Editing a minibinder against putative ribonuclease P subunit p14

The target was the putative ribonuclease P protein subunit p14 from Stichopus japonicus.

Target sequence: MEGEFERIVLKSPQYHYMMVQLDLFGAKANFDSDLFKNLIMKALKGLHGDVGGSISVDIIRFEKKSLKSILRVPSIGLVKVWSALTLYSSHNDKPCHFKVSKVSPHLPSLSVNSRDFTSELLLEKV

Starting minibinder sequence: HESDEDELIEEIERRLRDFESDAAVDDDTLEILASFLRQFKSSSGGGGKFSPRKVRNFLEFVEPLREYLEALFN

This is the structural model for those sequences.
């Protein structure tokens, strides 16, 4: 068998998507998506060293007011990203917590409660 | 106390054994978790900084991870 084109079943998809919200426990901060990503990469490097810092994390969507986001991560890095976000607990000596509310290999399945999430994102467009 | 640290480490080991018996959990994930446990053991045994809060947060992470992997597997 040539094996060049076997049925590639996505039991091991290339990417996973994560719904993540940063909770500052009432503190005010003006986060843009660049700062949000910098915190994620800081968490990864802090917990997993340079291996964690090399994981390619993309912010697909970001809501500045709620600090809600959708991340795209390589599937091989999912456990490292998820653990790093969960364990990250302070920024500039102030408490914070990344809440991971949903993880899926498919972006449409992240909108299982599509009315809540979609209405916020659709109204936020342009 | 060191005895409290040993109890937390034993709990992590118990959870890791549960993961090893779960067909939804691949070897790369198991190696990440085992590597994490080895780092906790090294910190405790070497008199390094041990953070029971970080261990507790890690234990709270493993249950949602297991649920996700099982949902993806099925």

All structures and binding outcomes here were predicted by computation, not measured.

For the binder mutant Phe61Met+Leu65Met, predicted affinity went down. Both edits put flexible methionines into helix 3, but neither the start nor the mutant could be placed reliably on the target, so contacts offered no explanation. The start remained the parent sequence, the base for further edits.

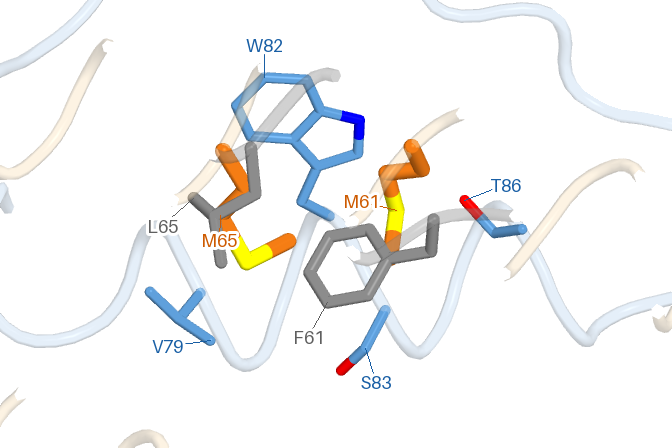
Phe61Met+Leu65Met near target Val79, Trp82, Ser83 and Thr86, with old side chains gray, new ones orange and target residues blue. Each close-up shows one of several predicted models, with close polar atoms joined by dashes; the text goes by what most predictions agree on, which may be fewer bonds.

Tyr68Ile seemed to hurt predicted binding. It exchanged an aromatic ring and hydroxyl in helix 3 for a smaller, branched side chain. The binding geometry was still uncertain, and the edit was dropped.

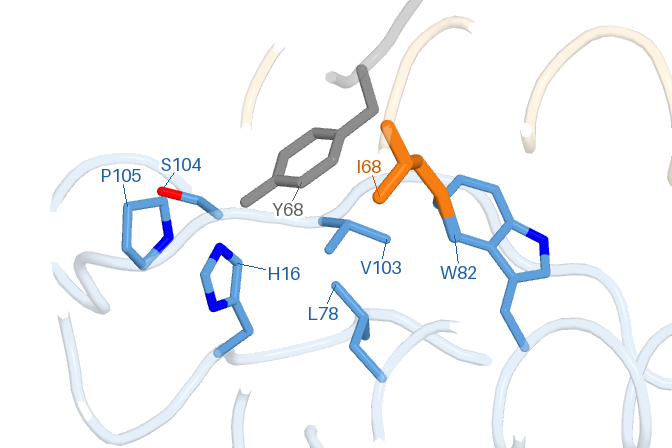
Tyr68Ile near target His16, Leu78 and Trp82.

The Phe58Asp+Phe61Arg mutant was expected to bind less avidly than the parent sequence. Putting charges in place of helix 3 rings may have removed useful nonpolar surface, though there was no dependable complex to show it. Both phenylalanines stayed.

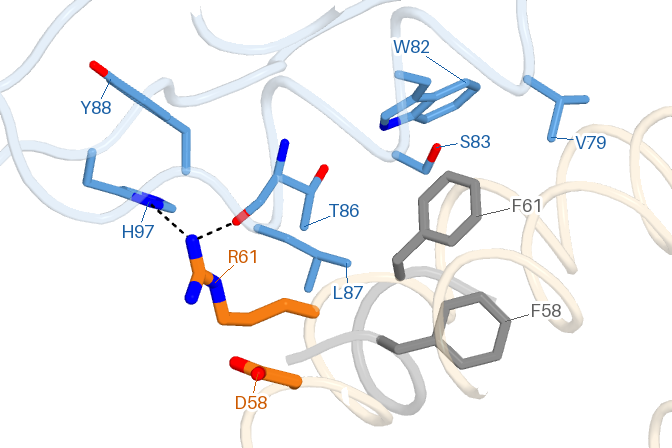
Phe58Asp+Phe61Arg near target Trp82, Thr86 and Leu87.

With Asn57Arg+Pro64Ala, the binder was predicted to bind far more strongly than the parent sequence. A well-defined complex emerged, with Arg57 against target His97 and Ala64 against target Trp82. Removing proline probably steadied helix 3, while arginine offered longer reach, but their contributions could not be separated. This mutant became the parent sequence.

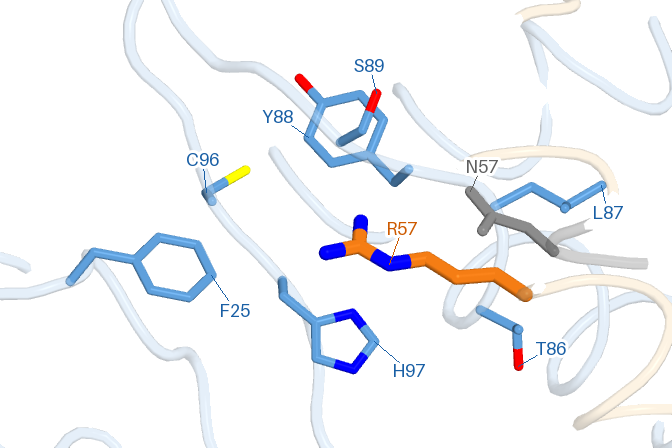
Asn57Arg near target Thr86, Ser89 and His97.

Swapping in Phe40Leu+Tyr68His gave a weaker predicted binder, which was set aside. Position 40 in helix 2 had no persistent target contact either way. Like tyrosine, His68 hydrogen-bonded to target His16 and touched Leu78 and Trp82, but it no longer reached Val103, Ser104 or Pro105. Binder Leu72 also lost target Pro105. The smaller ring may have covered this patch too sparsely.

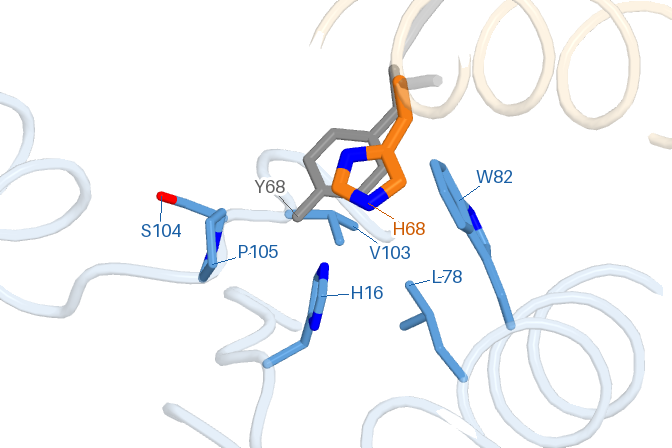
Tyr68His near target His16, Val103, Ser104 and Pro105.

Ile32Val+Leu72His yielded a binder modelled to grip less firmly than the parent sequence, and it was discarded. In helix 2, Val32 retained isoleucine's contacts with target Val79 and Lys80 and added His48. In helix 3, His72 lay against target Pro105 as leucine had. These contacts did not explain the decline.

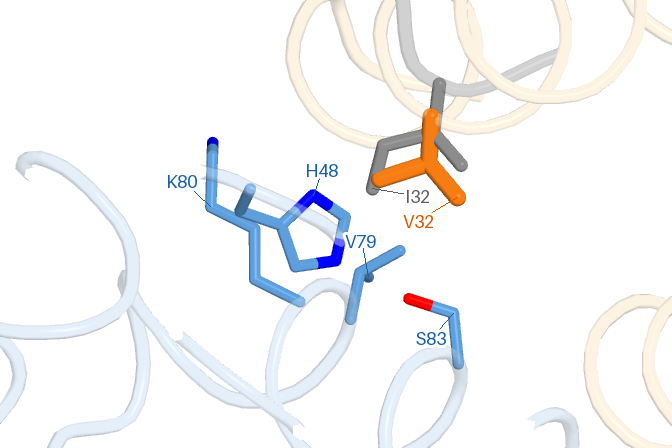
Ile32Val near target His48, Val79 and Lys80.

For Phe61Tyr+Leu65Ile, predicted affinity fell sharply. Phe61 had rested on target Trp82, Ser83 and Thr86, and Leu65 on target Val79 and Trp82, whereas the mutant had no reliable placement. The fit between these helices may have left little room for an added hydroxyl or altered branching. Neither edit was kept.

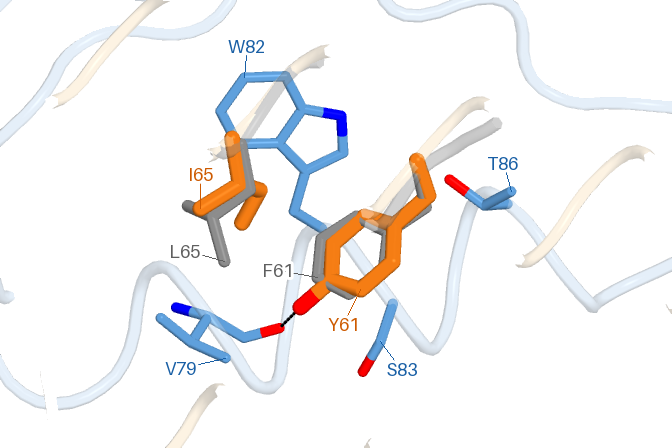
Phe61Tyr+Leu65Ile near target Val79, Trp82, Ser83 and Thr86.

Ala64Leu appeared to weaken computed binding and was dropped. Although larger than alanine, leucine only grazed target Trp82, and binder Tyr68 lost contact with target Leu78 and Pro105. Its branched shape may have fitted poorly enough to disturb packing a helical turn away.

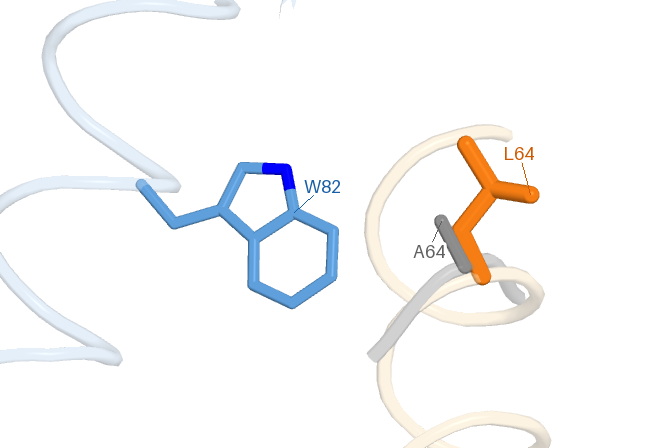
Ala64Leu beside target Trp82.

The Ala64Arg mutant was expected to bind more avidly than the parent sequence, and replaced it. Arginine preserved the contact with target Trp82 and added a hydrogen bond to the backbone of target Val100. Binder Lys54 also gained a hydrogen bond to target Ser89. Arginine's slender stem could plausibly lie along the ring while its polar tip reached the strand beyond.

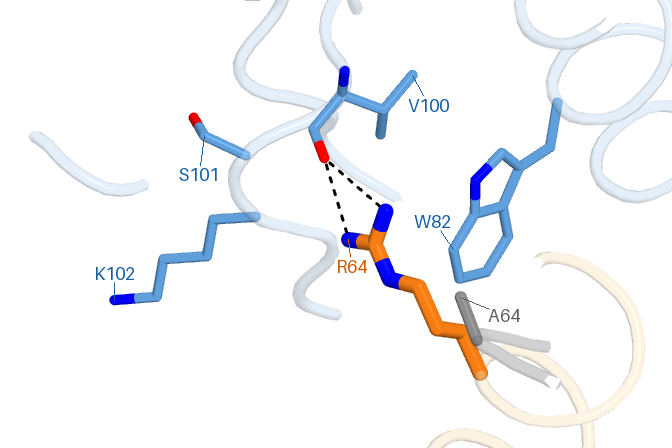
Ala64Arg near target Trp82, Val100, Ser101 and Lys102.

With Arg57Met+Tyr68Phe, the binder was predicted to bind more weakly than the parent sequence. Met57 leaned on target Thr86 instead of His97. Lacking a hydroxyl, Phe68 lost the hydrogen bond to target His16 and the contacts with Ser104 and Pro105, while binder Leu72 parted from target Pro13. Either edit could have been responsible, and neither was retained.

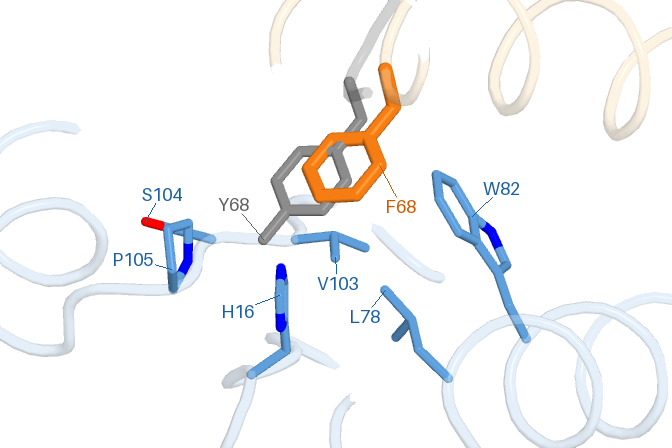
Tyr68Phe near target His16, Ser104 and Pro105.

Swapping in Arg64Trp left a far weaker predicted binder, so arginine stayed. Where Arg64 had linked target Trp82 and the Val100 backbone, the mutant gave no trustworthy complex. A broad, rigid ring probably could not follow the path of arginine's flexible chain.

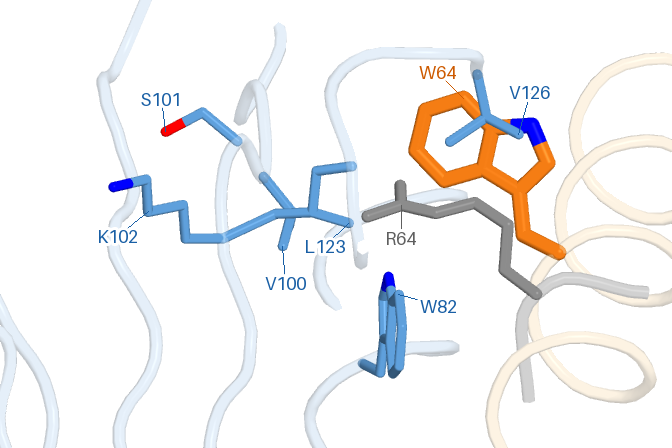
Arg64Trp near target Trp82, Val100 and Lys102.

Arg57Ser+Phe58Leu yielded a looser predicted grip, leaving the parent sequence unchanged. Ser57 lost target His97 and only brushed Thr86, and Leu58 scarcely reached target Leu87, which phenylalanine had pressed against. Binder Lys54 and Leu72 also lost their links to target Ser89 and Pro13, respectively. The smaller side chains seemed too short to span the gap.

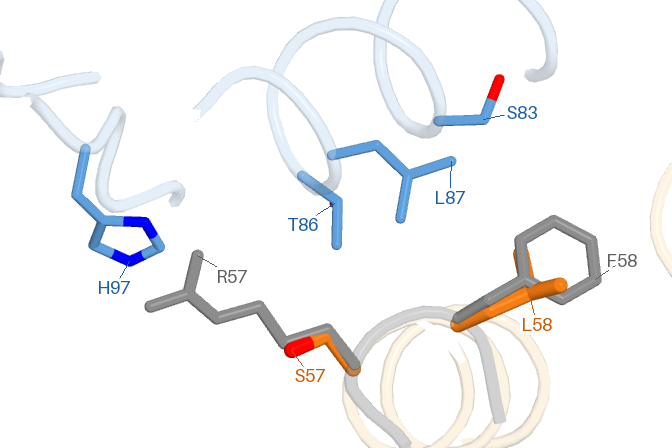
Arg57Ser+Phe58Leu near target Thr86, Leu87 and His97.

For Phe61His, predicted affinity dropped steeply, and the edit was rejected. Histidine still met target Trp82, Ser83 and Thr86, and even hydrogen-bonded to Ser83. Elsewhere, binder Leu72 traded target Pro13 for His16, Tyr68 lost target Pro105, and Lys54 lost its bond to target Ser89. Burying a polar ring may have cost more than the new hydrogen bond repaid.

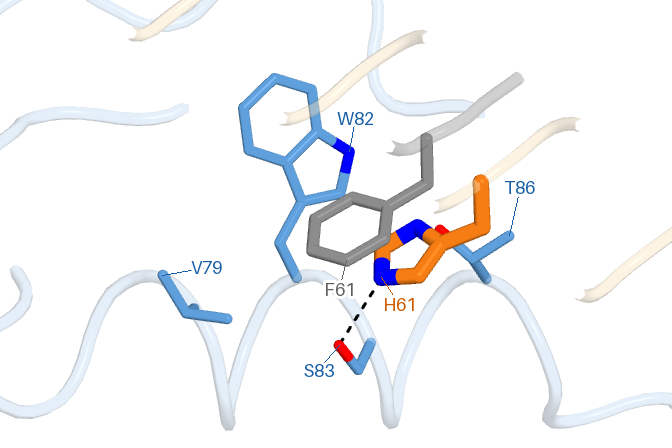
Phe61His near target Trp82, Ser83 and Thr86.

Tyr68Phe+Leu72Ile seemed to hurt predicted binding badly and was not kept. Phe68 again gave up the hydrogen bond to target His16 and the contacts with Ser104 and Pro105. Leu72 had touched target Pro13 and Pro105, but Ile72 found no lasting partner, and binder Lys54 lost its bond to target Ser89. Together the edits probably loosened the end of helix 3 from the target.

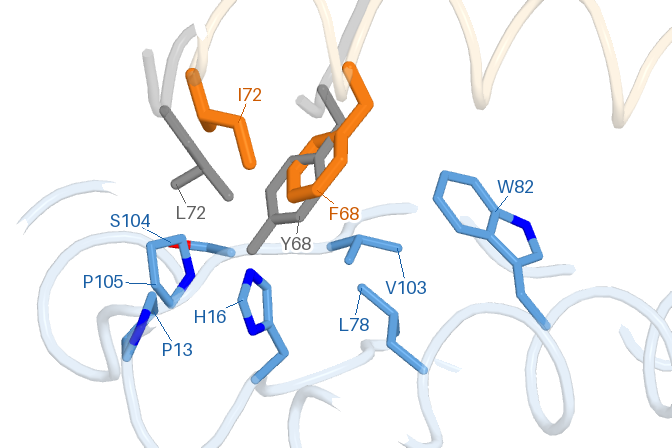
Tyr68Phe+Leu72Ile near target Pro13, His16 and Pro105.

The Arg64Phe+Leu72Phe mutant was expected to bind far less avidly than the parent sequence, and was dropped. Its position on the target was unresolved. Phenylalanine could not reproduce arginine's hydrogen bond to target Val100, and the result echoed Arg64Trp, although crowding where Leu72 had met target Pro13 and Pro105 was also possible.

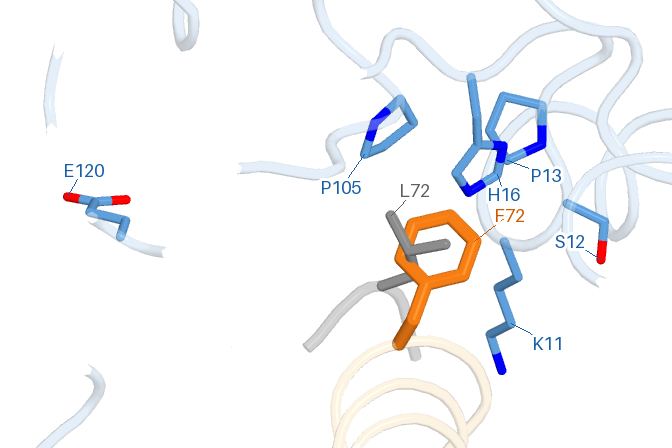
Leu72Phe near target Pro13, His16 and Pro105.

With Phe61Asn+Phe73Tyr, the binder was predicted to bind far more weakly, and it shifted on the target. Asn61 kept target Trp82 but exchanged Ser83 and Thr86 for Leu123 and a hydrogen bond to the Glu124 backbone. Position 73 moved from target Arg7 to Ser12 and Pro13, bonding to the latter's backbone. Binder Asp28 and Glu31 gained salt bridges to target Lys80, and Phe50 reached target Leu87, but Arg57 and Arg64 left target His97 and Trp82, and Lys54 lost its bond to target Ser89. The new contacts apparently could not replace the original fit, and the parent sequence stood.

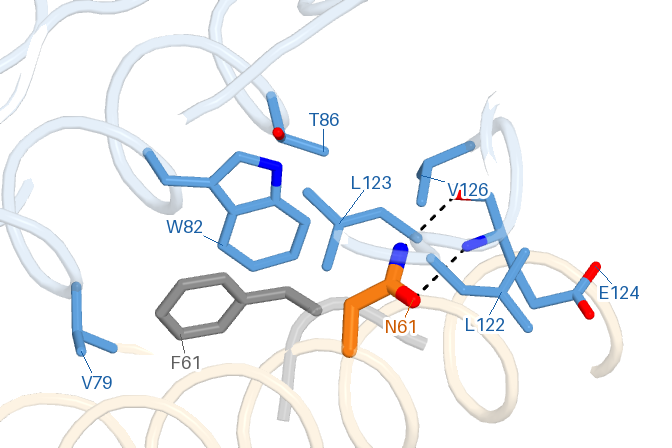
Phe61Asn near target Trp82, Leu123 and Glu124.

Swapping in Lys54Gln+Phe73Ile produced a far stronger predicted binder, which became the parent sequence. Lys54, in helix 3, had touched target Leu87 and hydrogen-bonded to Ser89. Gln54 kept that bond, nestled against Ser89 and added a hydrogen bond to the Leu87 backbone. Binder Phe50 gained target Leu87, and Arg57 settled onto target Thr86 and bonded to its backbone. Ile73 lost target Arg7 without a steady replacement. Glutamine's amide, both donor and acceptor, may have suited this site, but neither edit was tested alone.

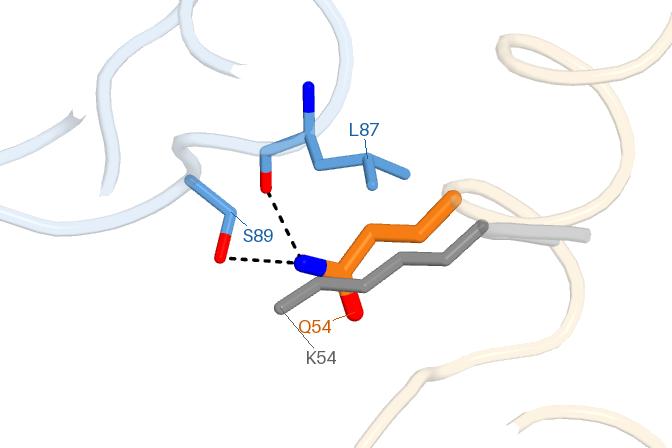
Lys54Gln near target Leu87 and Ser89.

Asp6Glu+Leu37Ser yielded a binder modelled to hold the target less firmly than the parent sequence. Neither position, in helices 1 and 2 respectively, consistently touched the target before or after, so contacts gave no explanation. Losing leucine might have weakened the binder's own fold. Both edits were discarded.

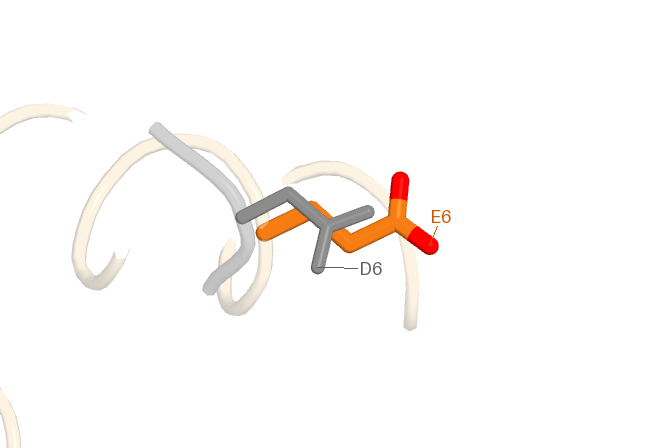
Asp6Glu, with no target residue close enough to be drawn.

The best design overall carried Lys54Gln+Asn57Arg+Pro64Arg+Phe73Ile and was predicted to bind far better than the start.

Final sequence: HESDEDELIEEIERRLRDFESDAAVDDDTLEILASFLRQFKSSSGGGGKFSPRQVRRFLEFVERLREYLEALIN

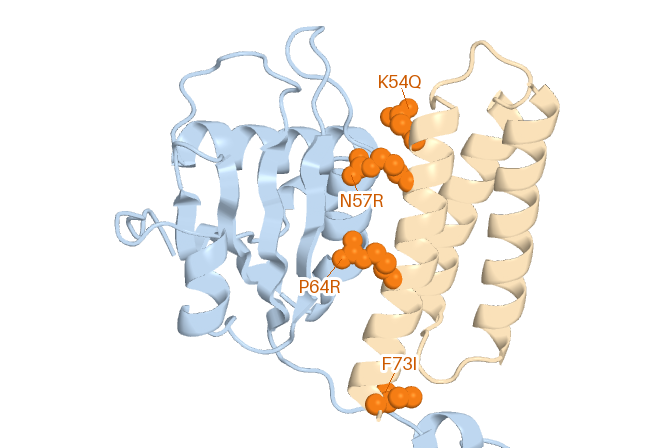
The final complex, with the target pale blue, the binder pale orange and side chains that differ from the start as orange spheres.

Against this target, the predictions favored a nonpolar face on binder helix 3: Phe58 on target Leu87, Phe61 on target Trp82, Ser83 and Thr86, Leu65 on target Val79 and Trp82, and Leu72 on target Pro13 and Pro105. Tyrosine suited position 68, combining broad ring contacts with a hydrogen bond to target His16. Binder Thr29, Ile32, Phe36 and Phe40 in helix 2, with loop residue Phe50, extended this largely nonpolar surface.

Around that face, the predictions favored long polar side chains able to bond to the target's backbone: Gln54 to target Leu87, Arg57 to target Thr86 and Phe98, and Arg64 to target Val100. They disfavored histidine at binder position 61, leucine or tryptophan at 64, and isoleucine at 68. Paired edits also argued, less directly, against proline at 64, smaller side chains at 57 and 58, and other replacements of Phe61, Leu65, Tyr68 or Leu72. Added hydrogen bonds accompanied better predicted binding only when the central nonpolar face was preserved.